Side-chain variants of a minibinder against a RelE/ParE family toxin

A phenylalanine, set on a strand among leucines and basic side chains, marked the binding site on the target, a bacterial RelE/ParE family toxin from a type II toxin-antitoxin system.

Target sequence: MTAKPYRIEWRPMAREDLRAILRYIGKDNPAGAKSFGKELREKTKTLARHPELGRHGRPGLPEWLRELIVHPNYIVFYRVLAQARTVEILRVKHAAQKTP

Starting 64-residue minibinder: MKVEFTRDELLDLMLDVYLAKYEVGPENDPEFYARLERIAAKLGRAYNALPPTEEEREERRARQ

Predicted complex (target, then binder):
Amino acid sequence: MTAKPYRIEWRPMAREDLRAILRYIGKDNPAGAKSFGKELREKTKTLARHPELGRHGRPGLPEWLRELIVHPNYIVFYRVLAQARTVEILRVKHAAQKTP
Amino acid sequence: MKVEFTRDELLDLMLDVYLAKYEVGPENDPEFYARLERIAAKLGRAYNALPPTEEEREERRARQ
Repeated sequence: MTAKPYRIEWRPMAREDLRAILRYIGKDNPAGAKSFGKELREKTKTLARHPELGRHGRPGLPEWLRELIVHPNYIVFYRVLAQARTVEILRVKHAAQKTP
Repeated sequence: MKVEFTRDELLDLMLDVYLAKYEVGPENDPEFYARLERIAAKLGRAYNALPPTEEEREERRARQ
């Protein structure tokens, strides 16, 4: 049975992370900041219907914590609250290297 | 006097250590990588020693 889409909620820290990243990129590359913002919105929007898309169970992190790569250098960390039918965006972080 | 961390603060530290491990790499600097692994384990134990949130309790129950 097809379930209703999940709600996407951004924790305050995740909103702050995004603002800082966009400000940083936009200083020297306004078009790049626009492009990043669009890609981030599209990728996180897909989580409403595919909350399992990001991998989980990474070493040293809680089992429930999922990561979704947005752009090669940035990772969205989120959790799925199945009871509330909510995807909660926790952090957006820069990563200089891909995690294996 | 002891230093207290919230569950959210511990999660932030765990994320930072996680990313730092992959920047370092186990073959490139194995002693520093091993230290980061020990720090990650300590953070994980502290995180698990704090009470879970109500959402976490409901999600854990649903998975069982």

All structures and binding effects described here were computed, not measured. Each trial was built on the running best and compared with it, and mutations were carried forward only where stated.

1. Applied to this binder, p.Tyr18Asp was predicted to be detrimental to binding. From binder helix 1, Tyr18 had hydrogen-bonded to target Arg58, Glu67 and Thr99 and lain against Leu61 and Phe77. The variant could not be placed reliably. Aspartate probably lacked the ring's reach and brought an unwelcome negative charge toward Glu67.

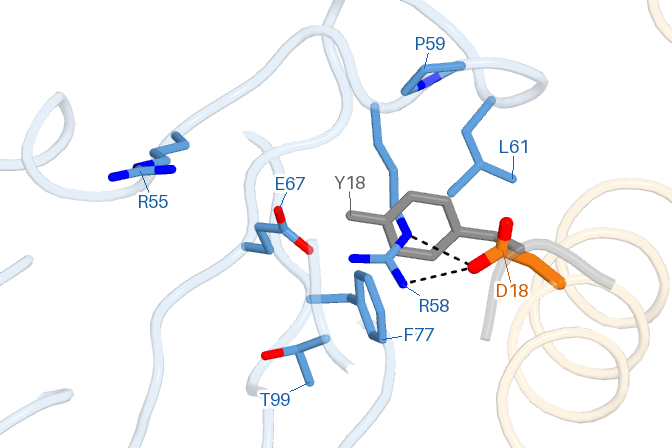
Binder p.Tyr18Asp, with the old side chain gray, the new one orange, and target residues including Arg58, Glu67 and Phe77 blue. In every panel, a dashed line is a polar contact in that particular model; the text follows the consensus of the predictions, so the two can differ.

2. Once p.Asp12Tyr and p.Lys21Leu were made, the predicted interaction was undermined. In helix 1, binder Asp12 had formed a salt bridge with target Arg91, while Lys21 only grazed target Pro59. No dependable model of the complex emerged, and the effects of the two mutations could not be separated.

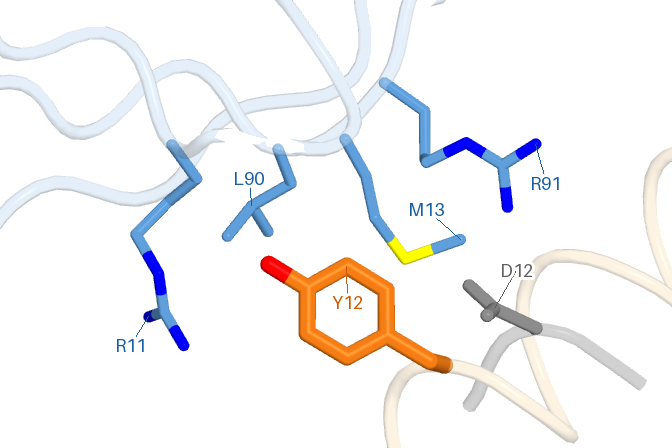
Binder p.Asp12Tyr beside target Arg11, Met13, Leu90 and Arg91.

3. The bottom line on p.Tyr18Ala with p.Glu23Tyr was poorer predicted binding. Alanine removed the ring and hydroxyl of binder Tyr18, and tyrosine replaced a helix 1 glutamate that had rested on target Ala96. The new arrangement was uncertain, but trial 1 made the loss of Tyr18 a plausible cause.

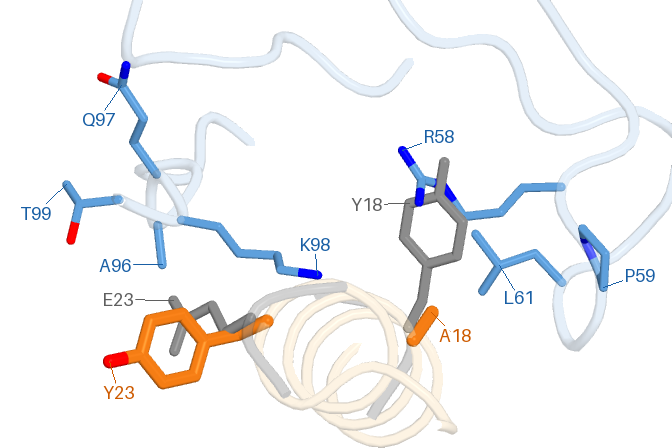
Binder p.Tyr18Ala and p.Glu23Tyr with target Arg58, Leu61, Ala96 and Thr99.

4. The outcome of p.Met14Leu with p.Leu19Lys was a destabilized modelled complex. On helix 1, binder Met14 had covered target loop residues Leu61 and Pro62, and Leu19 had leaned on target Lys93. No clear binding mode remained. Branched leucine may have fitted the loop poorly, or the new lysine may have repelled Lys93.

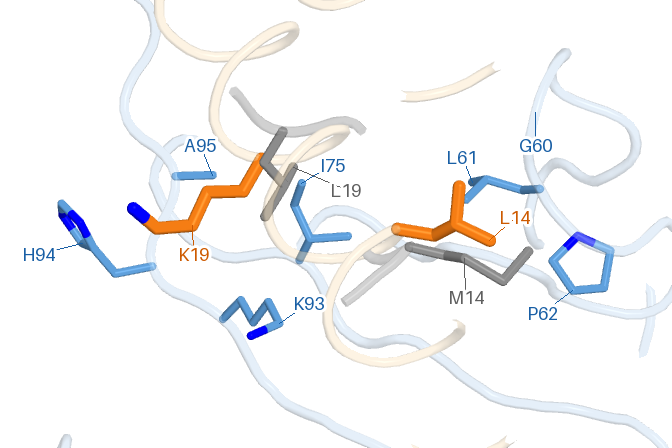
Binder p.Met14Leu and p.Leu19Lys with target Leu61, Pro62 and Lys93.

5. With p.Asp16Gln and p.Glu23Gly, predicted binding came out about equal to the running best. Binder position 16, in helix 1, went from a salt bridge with target Lys93 to a glancing contact. Position 23 left target Ala96 and only brushed Gln97. Neither acidic side chain appeared essential in this design.

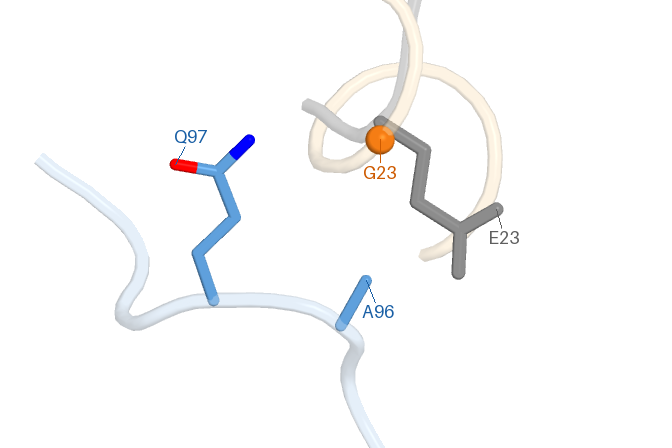
Binder p.Glu23Gly near target Ala96 and Gln97.

6. Applied together, p.Leu11Glu and p.Tyr18Gln were predicted to harm binding. Binder Leu11, in helix 1, had sat against target Pro62, and Tyr18 against target Leu61 and Phe77. The variant's position was unresolved. Both replacements offered polar groups to nonpolar partners, so either could have been responsible.

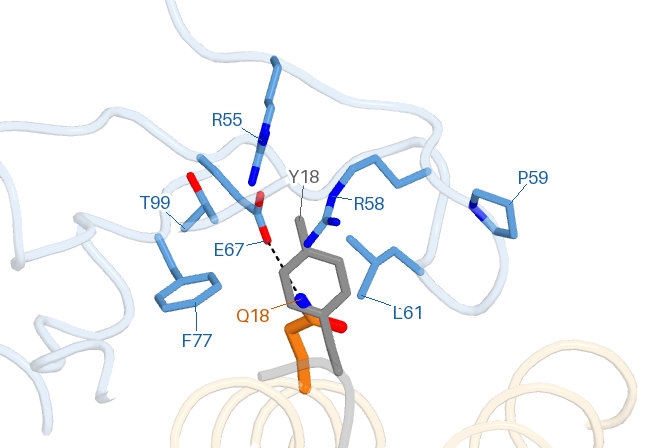
Binder p.Tyr18Gln among target Arg58, Leu61, Glu67 and Phe77.

7. Once p.Tyr18Leu and p.Tyr22Trp were made, the computed interaction was severely undermined. Leucine could not supply the hydrogen bonds of binder Tyr18, and tryptophan enlarged a helix 1 residue that had lain along target Thr99 and Pro100. Without a trustworthy complex, lost polar bonds and added bulk both remained possible explanations.

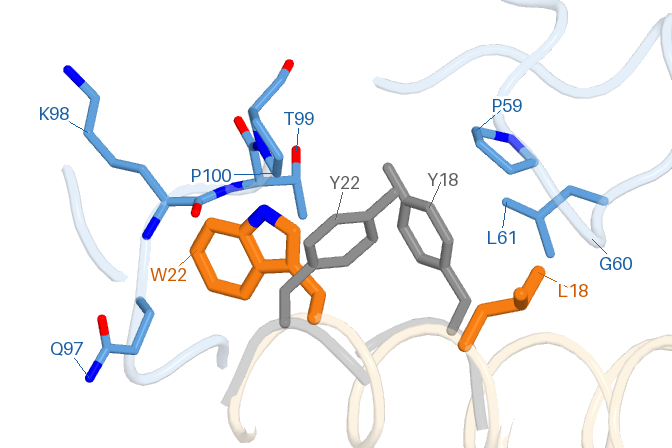
Binder p.Tyr18Leu and p.Tyr22Trp, overlaid on the earlier pose, with target Leu61, Thr99 and Pro100.

8. The bottom line on p.Asp12Met was that predicted binding was essentially unaffected. The binder gave up its salt bridge to target Arg91, but the methionine met target Met13, and binder Leu11 gained contact with target Trp64. New nonpolar packing may have offset the lost charge pair.

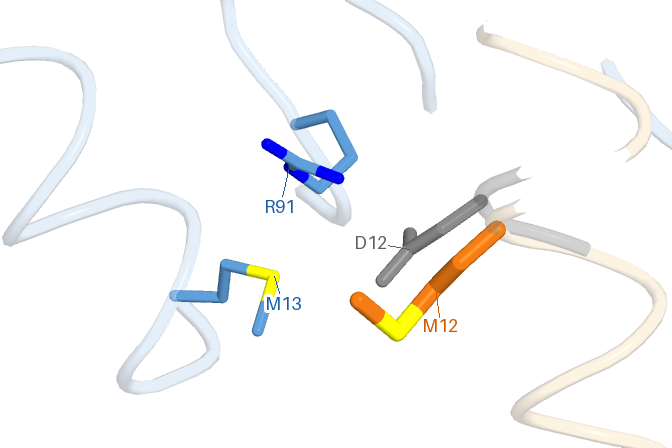
Binder p.Asp12Met with target Met13 and Arg91.

9. The computed outcome of p.Met14Leu with p.Glu59Gln was a less stable complex. In helix 3, binder Glu59 had touched target Leu81 and hydrogen-bonded to the backbone of Ala82 and Gln83. The variant gave no reliable contacts. Its overlap with trial 4 cast suspicion on p.Met14Leu, although neither trial isolated that mutation.

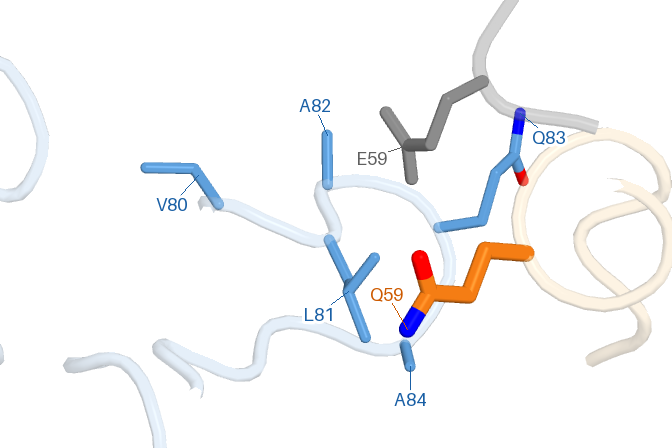
Binder p.Glu59Gln, overlaid on the earlier pose, near target Leu81, Ala82 and Gln83.

10. With p.Leu15Asp, predicted binding came out far weaker than for the running best. From helix 1, binder Leu15 had nestled among target Leu61, Leu65, Phe77, Arg91 and Lys93. The variant found no convincing placement. Burying a carboxylate against this largely nonpolar patch probably cost more than the nearby positive charges could repay.

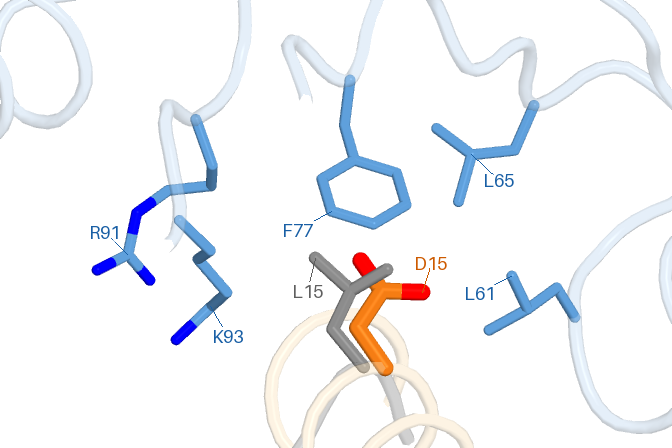
Binder p.Leu15Asp, overlaid on the earlier pose, among target Leu61, Leu65 and Phe77.

11. Applied to this binder, p.Leu15Ile and p.Tyr22Arg were predicted to benefit binding, and both were carried forward. Binder Ile15 kept target Leu65 and Phe77 but lost the leucine's other contacts, while Leu11 reached target Trp64. Binder Arg22 formed a salt bridge with target Glu67 and a hydrogen bond to Gln97, despite lying near the positive Arg55. The gain could have come from the new charge pair, the altered packing or both.

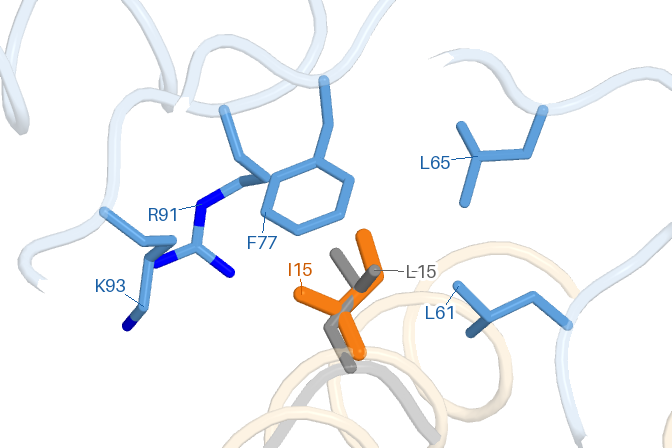
Binder p.Leu15Ile among target Leu61, Leu65, Phe77, Arg91 and Lys93.

12. Once p.Leu19Ala and p.Glu59Ala were made, the predicted interaction was strengthened, and this variant became the running best. Binder position 19 lost target Phe77 but stayed against Lys93. Position 59 left target Leu81, Ala82 and Gln83 for Trp64 and Arg79, and binder Ala62 also left target Gln83. Meanwhile, binder Asp12, Ile15 and Asp16 each gained an interaction with target Arg91. The smaller side chains may together have let the helices settle more favorably.

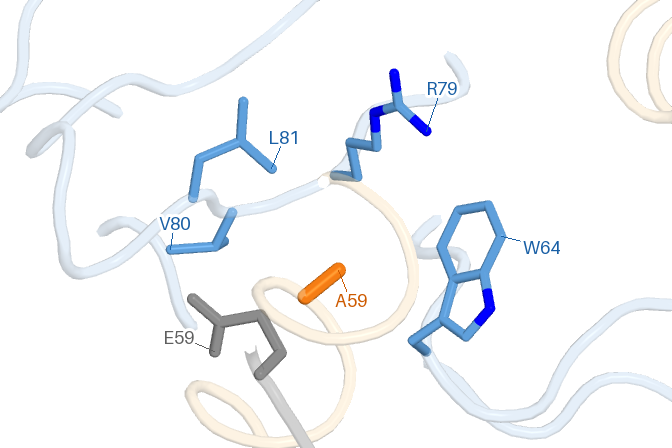
Binder p.Glu59Ala, with the old binder overlaid on the new pose, beside target Trp64, Arg79 and Leu81.

13. The bottom line on p.Asp12Glu was poorer predicted binding. Binder Glu12 reached target Met13 and kept a backbone hydrogen bond to Arg91, but lost the salt bridge to it. The bridge from binder Asp8 to target Arg11 also disappeared. Since methionine had been tolerated at position 12, this additional loss or the changed binder background may have made the difference.

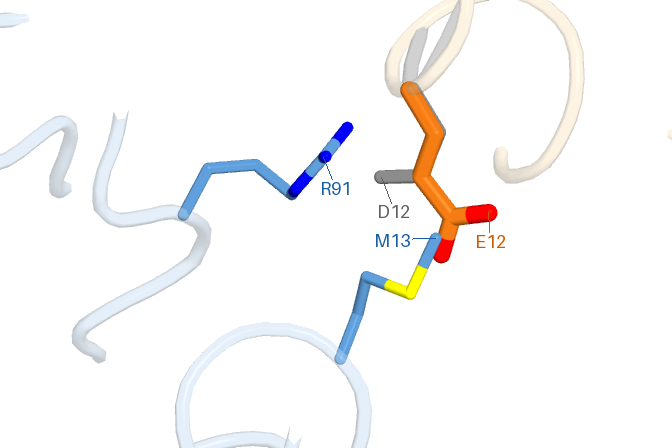
Binder p.Asp12Glu with target Met13 and Arg91.

14. The outcome of p.Ile15Glu with p.Glu58Ser was a greatly destabilized modelled complex. Binder Ile15 had contacted target Leu65, Phe77 and Arg91. In helix 3, binder Glu58 had hydrogen-bonded to the backbone of target Ala82, Gln83 and Ala84. No credible arrangement resulted. An acid at position 15 echoed trial 10, although serine's short reach may also have contributed.

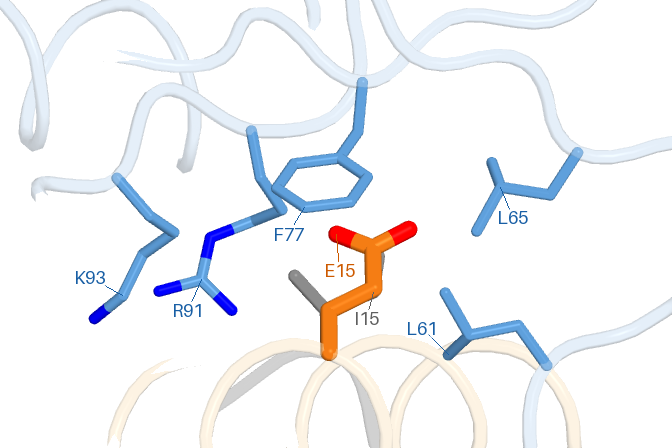
Binder p.Ile15Glu, overlaid on the earlier pose, among target Leu65, Phe77 and Arg91.

15. With p.Arg63Ala, predicted binding came out stronger than for the running best, and the mutation was kept. Near the end of helix 3, binder Arg63 had lain against target His56 and Glu63, whereas alanine rested on target Trp64. A small nonpolar group on the indole ring apparently served better than a long, flexible, charged chain.

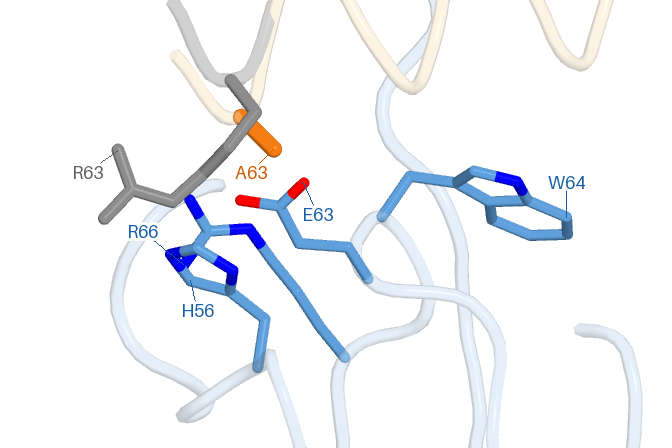
Binder p.Arg63Ala near target His56, Glu63, Trp64 and Arg66.

16. Applied together, p.Ala19His and p.Glu58Asn were predicted to be detrimental to binding. Binder His19 stayed against target Lys93 and added a hydrogen bond to the backbone of His94. However, binder Glu23 lost its own bond to His94 and replaced Arg22 against target Ala95. Binder Asn58 still touched target Leu81 and Gln83 but no longer bonded to the loop backbone. These losses may have outweighed the gains, which included a bond from binder Arg61 to target Gln83.

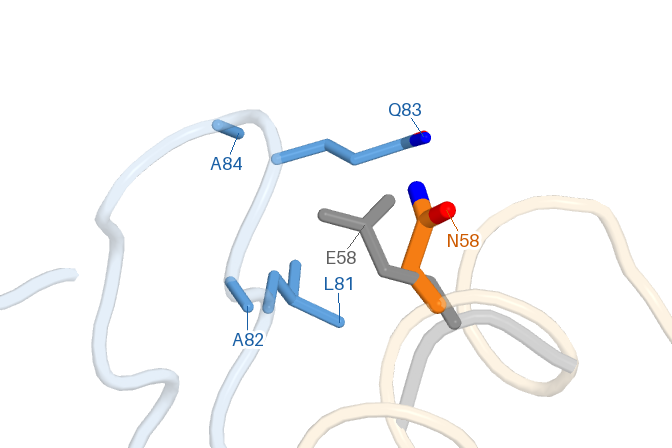
Binder p.Glu58Asn beside target Leu81, Ala82, Gln83 and Ala84.

17. Once p.Met14Trp and p.Glu58His were made, the computed interaction was badly undermined. Binder Trp14 retained target Leu61 and Pro62 and bonded to the Gly60 backbone, but binder Tyr18 and Arg22 lost their packing against target Arg58 and Ala95, respectively. Binder His58 and Arg61 bonded to target Gln83, yet the glutamate's backbone bonds were gone. Crowding by tryptophan, a looser hold on that loop, or both could have explained the drop.

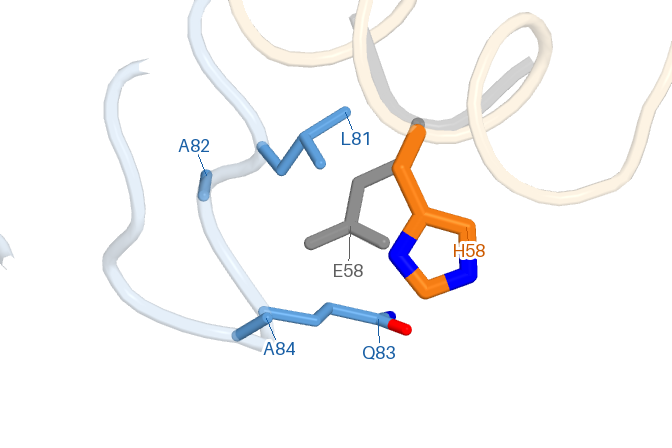
Binder p.Glu58His beside target Leu81, Ala82, Gln83 and Ala84.

18. The bottom line on p.Ile15Val with p.Ala59Gly was much poorer predicted binding. The binder sat differently, with Val15 keeping target Phe77 and Arg91 but exchanging Leu65 for Leu90. Binder Gly59 lost target Trp64 and Arg79 and only skimmed Ala84. Trimming both side chains may have left the interface underfilled, and glycine may also have loosened helix 3.

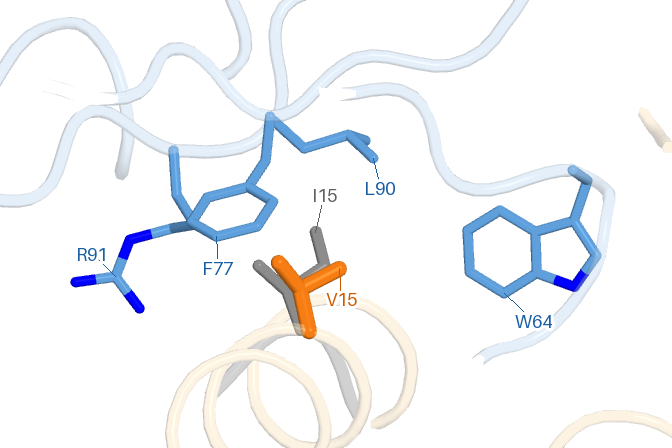
Binder p.Ile15Val, with the old binder overlaid on the new pose, near target Trp64, Phe77, Leu90 and Arg91.

The best design overall came from trial 15 and carried p.Leu15Ile, p.Leu19Ala, p.Tyr22Arg, p.Glu59Ala and p.Arg63Ala. Its predicted binding was far better than that of the start, and its interface was modelled with confidence.

Final sequence: MKVEFTRDELLDLMIDVYAAKREVGPENDPEFYARLERIAAKLGRAYNALPPTEEEREARRAAQ

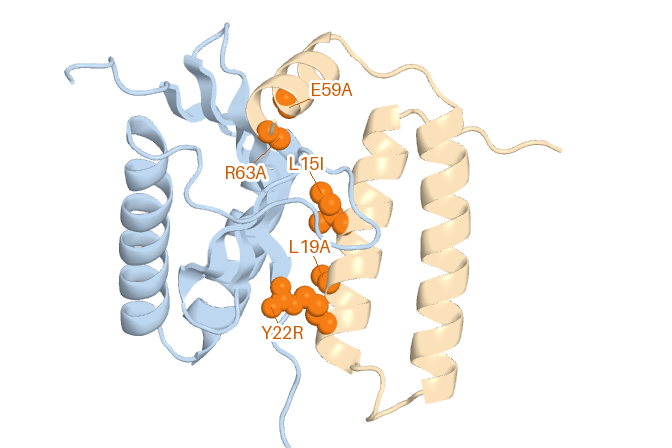
The whole final complex, with the target pale blue, the binder pale orange, and side chains that differ from the start as orange spheres.

The predictions favored a binder anchored by helix 1, with isoleucine or leucine at position 15 against target Leu65 and Phe77, and with Tyr18 combining ring packing with hydrogen bonds to target Arg58 and Glu67. Binder Leu11 and Met14 covered the target loop around Pro62. Around this core, binder Asp8, Asp12 and Asp16 paired with target Arg11, Arg91 and Lys93, although positions 12 and 16 had tolerated some neutral replacements in the starting design. A small Ala19 and an Arg22 facing target Glu67 were each favored as part of a pair of mutations. On helix 3, the preferred arrangement put binder Glu58 on the backbone of target Ala82 to Ala84, and alanines at positions 59 and 63 against target Trp64.

The predictions argued most directly against an acid at binder position 15, replacing Tyr18, and lengthening Asp12 to glutamate. On the evidence of paired mutations only, they also disfavored replacing Met14 or Glu58, placing lysine or histidine at position 19, and shrinking positions 15 and 59 to valine and glycine.